# Fitting a nanobody to a Tox-PL-2 domain

Let us begin with a tyrosine. It sat on a helix of our target, a Tox-PL-2 domain-containing protein from Cyanobacteriota, where two loops and the framework of a nanobody met it.

The target sequence: MIPISIEQIYKLKEIIAKYKNLECVECAQAIQDYLVSQRISGKRLKLYTGSGIGRDSYIYDESVSGDAISINGRHQGIMIIIDGVEMIFDNHHPDGVTRNQWLANLLFYNKLYNGQQFQITEEAF

The starting nanobody: QLQLVESGGGLVQAGGSMRLSCAASRNIADYDMGWHRQAPGKQRELVAKITRDGTEEADSVKGRFTISRDNTKNTVYLQMNSLKVEDTAVYYCAAFSDYYKRLYWGQGTQVTVSS

Modelled complex:
């Protein structure tokens, strides 16, 4: 496992800055492509609310504004280990956020009101 | 934008009662309303909700806490009885608009239950 350098973290920040709200898939792919080119291992985390329509198709990030960050019930981020900590990078977190805080901040109607959790798929690279 | 302001929190002895209020800046009749709480070191959790389907309190507080609303005052209440030390948390009011697809939070009010 090759540890990520400060310069590489800065490059991730530049990559992420190119992506807007609702562009999580494109952002995740760009982050992954860069990390692979640097021989840095990680995981692509794919979240699904269980519905691509209706009120559960809207995902909110408590650390961002009250506007939805997804409208199809799906969101993605890239996880890498930095100093033993699972850190997530997505189109709204160029500086990264811990996995636990990332998941805690991401909300959808049934999570808020019925205790449902995201379905999570992890793909190593 | 909808603003929510919680009040009524404070220090209370175990076994006591307290009522929290959530004042909304506009009519809330068509919003799904809820009370959530966050204890130190824990994730925010649903305590009680009042939606178009009625009211429901979480299992951990059922029989002790009651959610209600007064739409003429644009206010949601949480009546908390038989308080326990484990009820200590910051309590947040939330409103969800299905029409606007938007989630609103209040600033929170601290509830501390002493033994």
């Amino acid at each position: 496992m090759i540890p990520i350098s400060i310069e590489q973290i800065y490059k991730l920040k530049e990559i992420i800055a190119k992506y807007k709200n609702l562009e999580c898939v494109e952002c995740a792919q760009a982050i992954q492509d860069y990390l692979v080119s640097q021989r840095i291992s990680g995981k692509r985390l794919k979240l699904y609310t269980g519905s691509g329509i209706g009120r559960d198709s809207y995902i909110y990030d408590e650390s961002v504004s009250g506007d939805a960050i997804s409208i199809n019930g799906r969101h993605q981020g890239i996880m890498i280990i930095i100093d033993g900590v699972e850190m997530i990078f997505d189109n709204h977190h160029p500086d990264g956020v811990t996995r636990n805080q990332w998941l805690a901040n991401l909300l959808f109607y049934n999570k808020l009101y019925n205790g449902q959790q995201f379905q999570i798929t992890e793909e190593a690279f | 934008q909808l603003q929510l302001v919680e009040s009524g929190g404070g220090l209370v002895q175990a076994g006591g009662s307290m009522r929290l209020s959530c004042a909304a800046s506009r009519n809330i009749a068509d919003y799904d309303m809820g009370w959530h709480r966050q204890a130190p070191g824990k994730q925010r959790e649903l305590v009680a909700k009042i939606t178009r389907d009625g009211t429901e309190e979480a299992d951990s507080v059922k029989g002790r806490f009651t959610i209600s609303r007064d739409n003429t005052k644009n206010t949601v209440y949480l009546q908390m009885n038989s308080l326990k030390v484990e009820d200590t948390a910051v309590y947040y009011c939330a409103a969800f608009s299905d029409y606007y697809k938007r989630l609103y939070w209040g600033q929170g009010t601290q509830v501390t239950v002493s033994s």

That tyrosine was target Tyr113, touched by binder Asp32, Leu46 and Lys49. The binder's CDR3 loop reached across target Arg55, Tyr58, Tyr60 and Tyr109. Numbering here is sequential along each chain, with no antibody scheme applied.

Nothing was measured in a laboratory; structures and binding effects alike were computed. Each step was compared with the baseline, the best design so far, and only improvements were carried forward.

## Glycine 34 to isoleucine, leucine 103 to tyrosine

Due to these mutations, the predicted interaction was undermined. Gly34 in CDR1 had grazed target Tyr113, and Leu103 in CDR3 had rested against target Leu112. Both grew, so crowding seemed plausible, but the variant had no reliable structure to inspect.

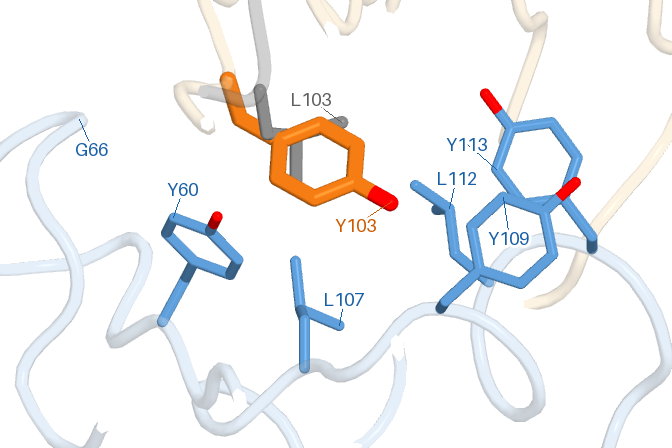
Leucine 103 to tyrosine near target Leu112 and Tyr113, with the old side chain gray, the new one orange and target residues blue. The close-ups each come from a single predicted structure, whose polar contacts are dashed; the description keeps to bonds found in a majority of the models.

## Aspartate 32 to phenylalanine, threonine 51 to methionine

The way I saw it, this pair was a loss for predicted binding. Asp32 had formed a salt bridge with target Arg55 and a hydrogen bond to Tyr109, which a phenyl ring could not replace. Thr51 in CDR2 had only brushed target Tyr109. The variant could not be placed reliably, and neither mutation was isolated.

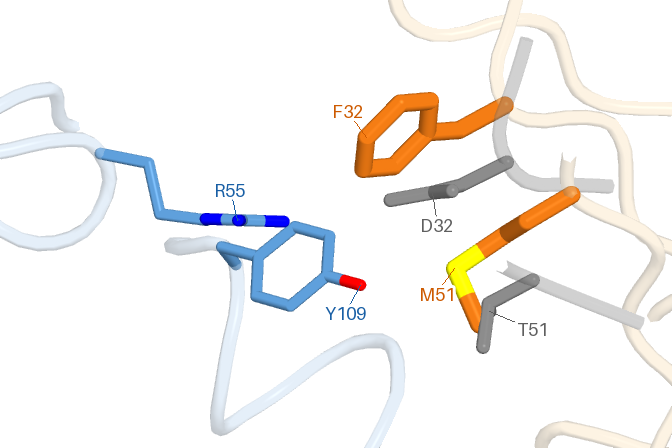
Aspartate 32 to phenylalanine and threonine 51 to methionine, with target Arg55 and Tyr109.

## Lysine 101 to aspartate, leucine 103 to valine

Here two CDR3 mutations were examined, and modelled binding was diminished. Lys101 had lain against target Tyr58, and Leu103 against target Leu112. The charge reversal, the shorter side chain or both could have mattered; no dependable complex emerged.

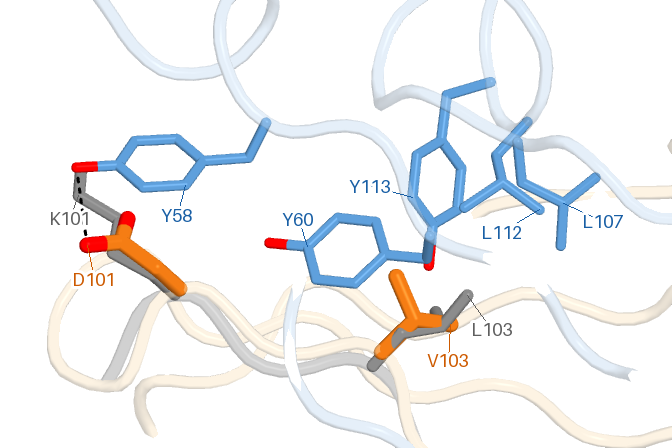
Lysine 101 to aspartate and leucine 103 to valine, with target Tyr58 and Leu112.

## Lysine 49 to leucine

Following lysine 49 to leucine, the nanobody was predicted to bind more weakly. This CDR2 lysine had leaned on target Tyr113 and hydrogen-bonded to its backbone and to Asn114. Leucine's side chain offered no such bonds, a possible cause, although its placement was uncertain.

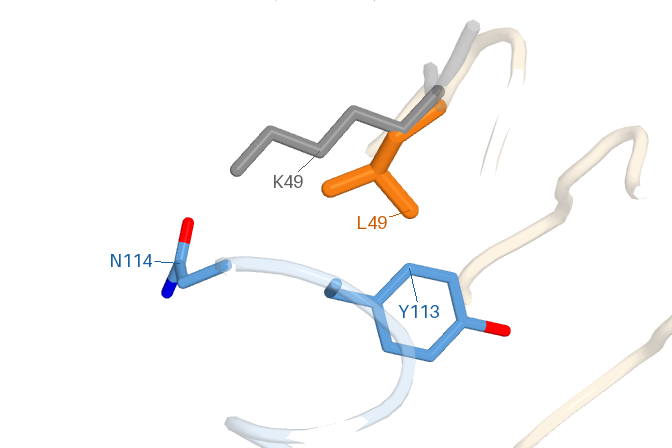
Lysine 49 to leucine, with target Tyr113 and Asn114.

## Phenylalanine 96 to tyrosine, arginine 102 to lysine

This variant's computed grip was tighter than before, and it became the baseline. In CDR3, Tyr96 kept the packing against target Arg55, Tyr60 and Tyr109. Lys102 kept the salt bridge to target Asp67 but let go of Gly66. Those contacts did not explain the gain.

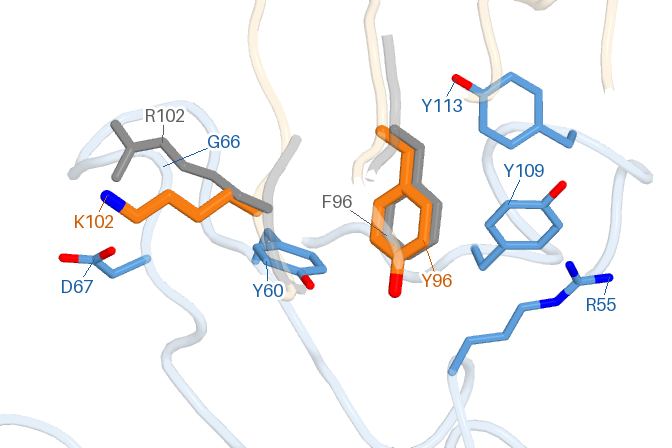
Phenylalanine 96 to tyrosine and arginine 102 to lysine, with target Tyr60, Asp67 and Tyr109.

## Lysine 49 to valine, tyrosine 96 to histidine

Taken alone, this variant was expected to bind less tightly than the baseline. Val49 still touched target Tyr113 but lacked both of lysine's hydrogen bonds. His96 gained a hydrogen bond to target Tyr60 and left Arg55. Binder Asp98 picked up that arginine, apparently without making up the losses.

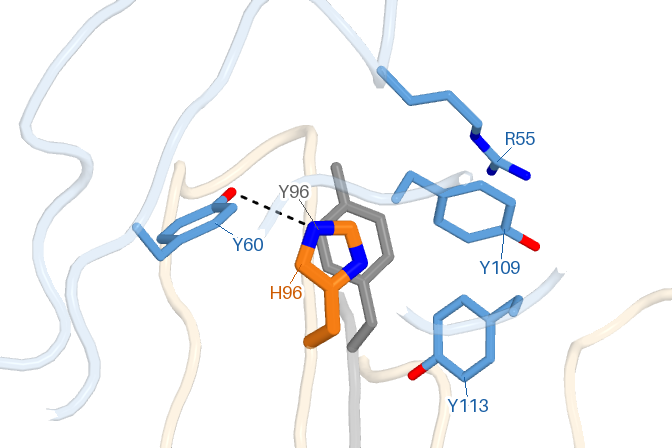
Tyrosine 96 to histidine, with target Arg55, Tyr60 and Tyr109.

## Lysine 102 to asparagine, leucine 103 to valine

Due to this pair, the modelled interaction was severely undermined. Neutral asparagine could not keep the salt bridge to target Asp67. Leu103 had spanned target Tyr60 and Leu112 and made a backbone hydrogen bond with Gly66; valine may have been too short. No trustworthy structure showed which mattered more.

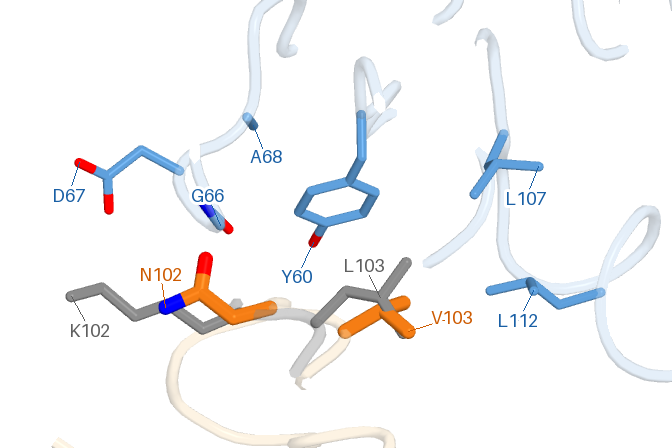
Lysine 102 to asparagine and leucine 103 to valine, overlaid on the earlier pose, with target Tyr60, Asp67 and Leu112.

## Threonine 55 to proline, alanine 94 to glycine

As I read it, this was a large gain for predicted binding, and both mutations entered the baseline. Yet binder position 55, in CDR2, made no lasting contact, and position 94, in CDR3, still only grazed target Tyr113. Binder Asp32 gained packing on that tyrosine, but the contacts hardly explained so large an effect.

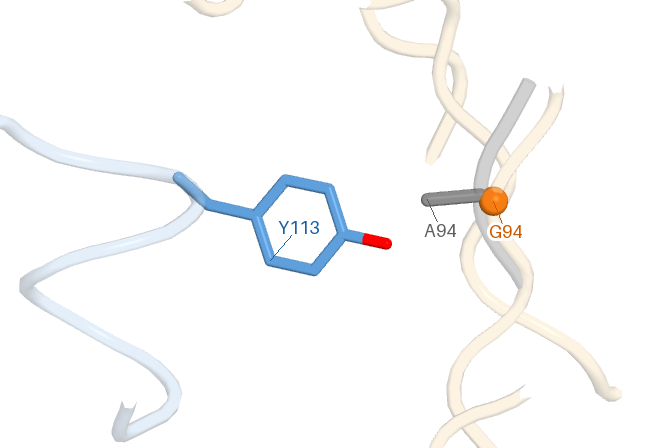
Alanine 94 to glycine, with target Tyr113.

## Aspartate 32 to glutamate, glycine 94 to arginine

Here two longer side chains were examined, and computed binding fell. Arg94 packed against target Tyr113 and hydrogen-bonded to it. Glu32 bonded to it too, but lost target Arg55 and Tyr109, while binder Lys49 lost both hydrogen bonds. The newcomers may have displaced better contacts.

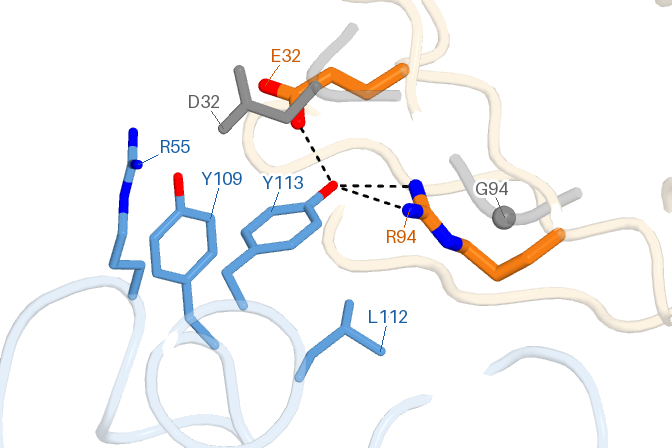
Aspartate 32 to glutamate and glycine 94 to arginine, with target Arg55, Tyr109 and Tyr113.

## Aspartate 98 to valine

Following aspartate 98 to valine, predicted binding was weaker. This CDR3 aspartate had just reached target Arg55, whereas valine found no stable partner. A loose attraction between opposite charges may have been lost.

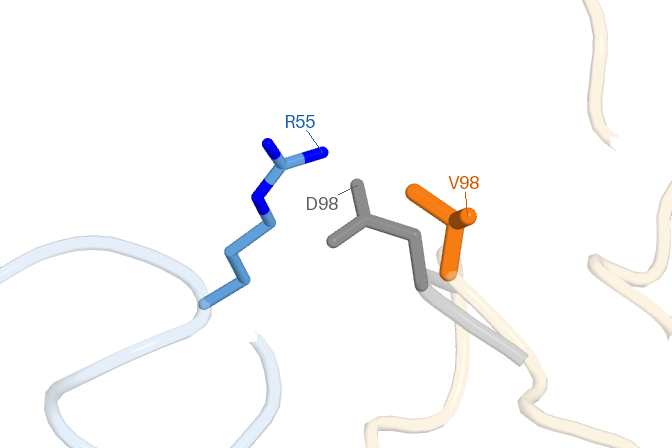
Aspartate 98 to valine, with target Arg55.

## Glycine 94 to alanine, tyrosine 96 to leucine, aspartate 98 to valine

This variant's modelled grip was tighter, and all three mutations were kept. Ala94 made no lasting contact, and Leu96 traded target Arg55 for Tyr60 while keeping Tyr109 and Tyr113. Val98 now lay against target Arg55, Tyr58 and Tyr109. Notice that the same valine had been unfavorable alone; perhaps the smaller residue at 96 made room for it.

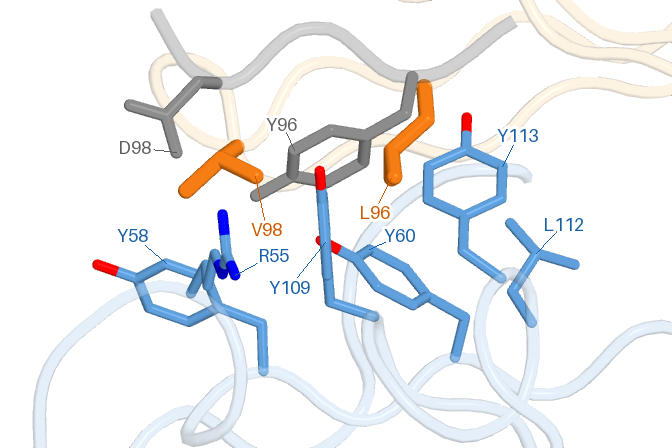
Tyrosine 96 to leucine and aspartate 98 to valine, with target Arg55, Tyr58, Tyr60 and Tyr109.

## Lysine 101 to aspartate

Taken alone, lysine 101 to aspartate was predicted to tighten binding, and it joined the baseline. Asp101 kept a backbone hydrogen bond with target Ala68 but gave up packing on Tyr58 and Ile71. Binder Tyr100 replaced Val98 against target Arg55 and Tyr58, adding a backbone hydrogen bond to Tyr60. I inferred that the shorter side chain let the ring settle in.

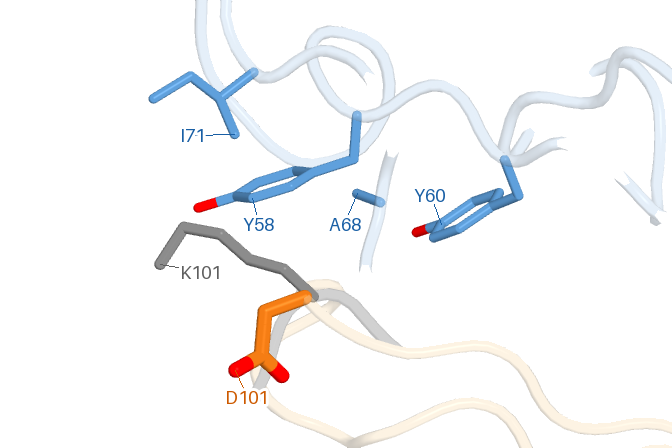
Lysine 101 to aspartate, with target Tyr58, Ala68 and Ile71.

## Aspartate 101 to methionine

Due to aspartate 101 to methionine, the computed interaction was weakened. Like lysine, methionine reached target Tyr58; binder Val98 returned and Tyr100 withdrew. A long side chain here seemed to compete with Tyr100, even without a charge.

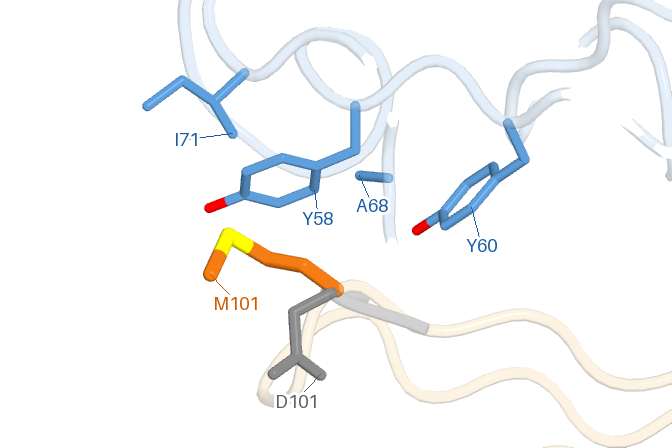
Aspartate 101 to methionine, with target Tyr58 and Ala68.

## Lysine 49 to tryptophan

To my eye, lysine 49 to tryptophan was a large loss for predicted binding. By now the lysine simply rested on target Tyr113. The rigid double ring may not have fitted, though no credible arrangement emerged to confirm that.

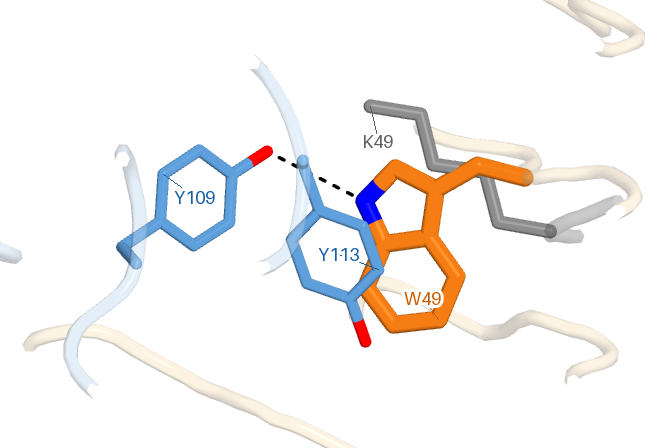
Lysine 49 to tryptophan, with target Tyr109 and Tyr113.

## Proline 55 to threonine

Here proline 55 to threonine was examined, and modelled binding was essentially unaffected. Neither residue held a contact with the target. Proline stayed in the baseline, though it appeared dispensable at this stage.

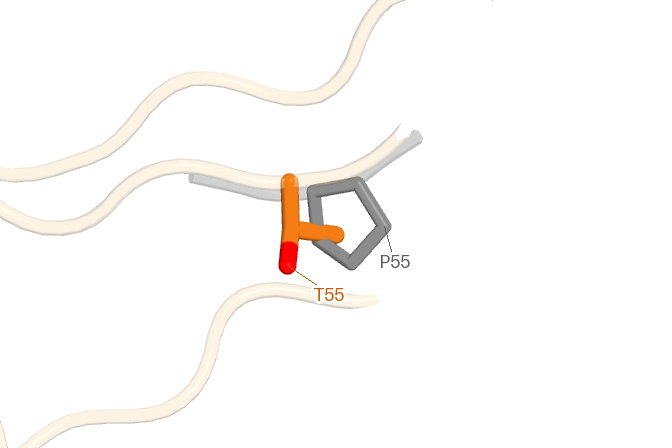
Proline 55 to threonine, with no target residue near enough to draw.

## Tyrosine 100 to leucine, aspartate 101 to lysine

Following these mutations, the nanobody was expected to bind more weakly. Leu100 kept none of the tyrosine's contacts with target Arg55, Tyr58, Tyr60 and Tyr109. Binder Lys101 and Val98 moved onto target Tyr58, apparently a poorer substitute for the ring.

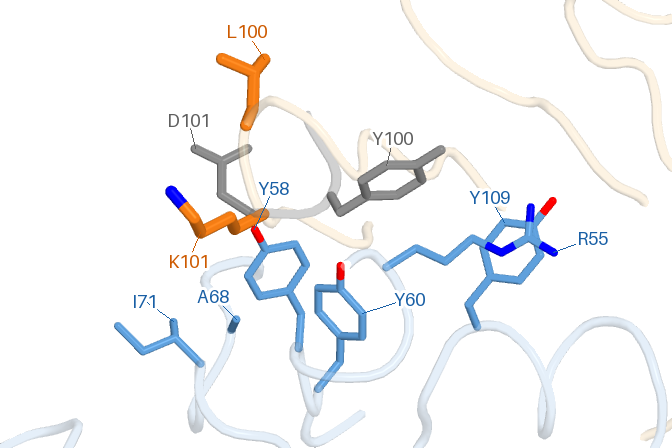
Tyrosine 100 to leucine and aspartate 101 to lysine, with target Arg55, Tyr58 and Tyr109.

## Leucine 96 to tryptophan, tyrosine 100 to phenylalanine

This variant's predicted grip was far looser. Trp96 spread across target Arg55, Tyr58, Tyr60, Phe108 and Tyr109, but the nanobody shifted. Phe100 disengaged, Asp101 lost its bond to target Ala68, and Lys102 lost packing on target Gly66 and Asp67. Tryptophan's bulk, the missing hydroxyl or both may have unseated the loop.

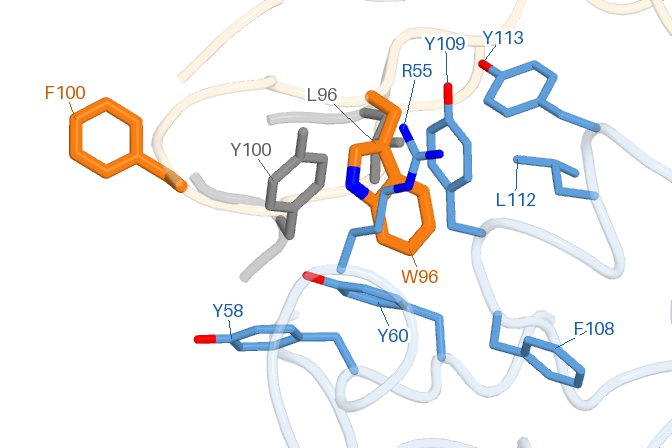
Leucine 96 to tryptophan and tyrosine 100 to phenylalanine, with target Tyr58, Tyr60, Phe108 and Tyr109.

## Arginine 52 to serine, valine 98 to aspartate, aspartate 101 to lysine

Taken as a whole, this variant was predicted to bind less tightly than the baseline. Position 52 in CDR2 stayed disengaged, while binder Asp98 and Asp32 gained salt bridges to target Arg55. But Lys101 reclaimed target Tyr58 and binder Tyr100 withdrew again, which probably outweighed the new charge pairs.

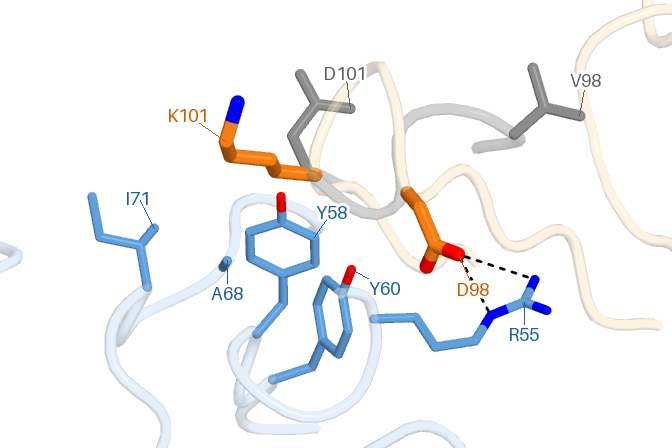
Valine 98 to aspartate and aspartate 101 to lysine, with target Arg55, Tyr58 and Ile71.

## What this target asked of a binder

The best design came from the step that changed only lysine 101 to aspartate, and its predicted binding was far better than the start's. It differed from the start by Pro55, Leu96, Val98, Asp101 and Lys102.

Its sequence: QLQLVESGGGLVQAGGSMRLSCAASRNIADYDMGWHRQAPGKQRELVAKITRDGPEEADSVKGRFTISRDNTKNTVYLQMNSLKVEDTAVYYCAALSVYYDKLYWGQGTQVTVSS

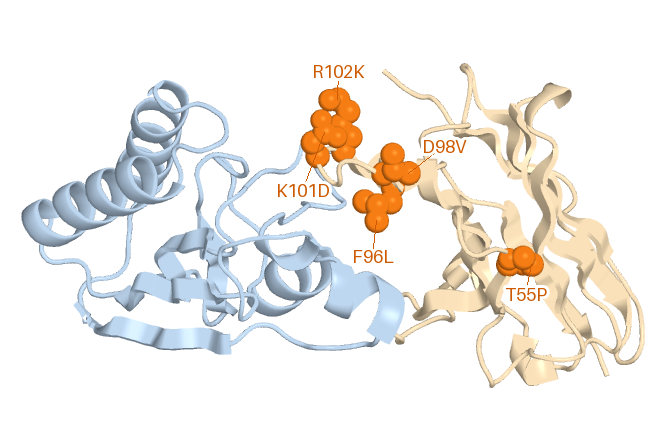
The final complex, target pale blue and binder pale orange, with side chains that differ from the start as orange spheres.

The predictions favored a CDR3 fitted to the target's tyrosines: a medium-sized hydrophobic Leu96 against target Tyr60, Tyr109 and Tyr113, and an aromatic Tyr100 against target Arg55, Tyr58 and Tyr109. They preferred a short aspartate at binder position 101, a positive charge at 102 facing target Asp67, and leucine at 103, with backbone hydrogen bonds to target Ala68 and Gly66.

Around that loop, binder His36 and Trp105 covered target Leu112, binder Leu46 and Lys49 covered target Tyr113, and binder Arg44 paired with target Glu62. Of these, only Lys49 was varied.

The predictions disfavored every variant that replaced Lys49, Asp32 or Leu103, although the last two never changed alone. They also argued against long side chains at 101, and possibly against bulk at 94 and 96, where new contacts came at the expense of those their neighbors already made.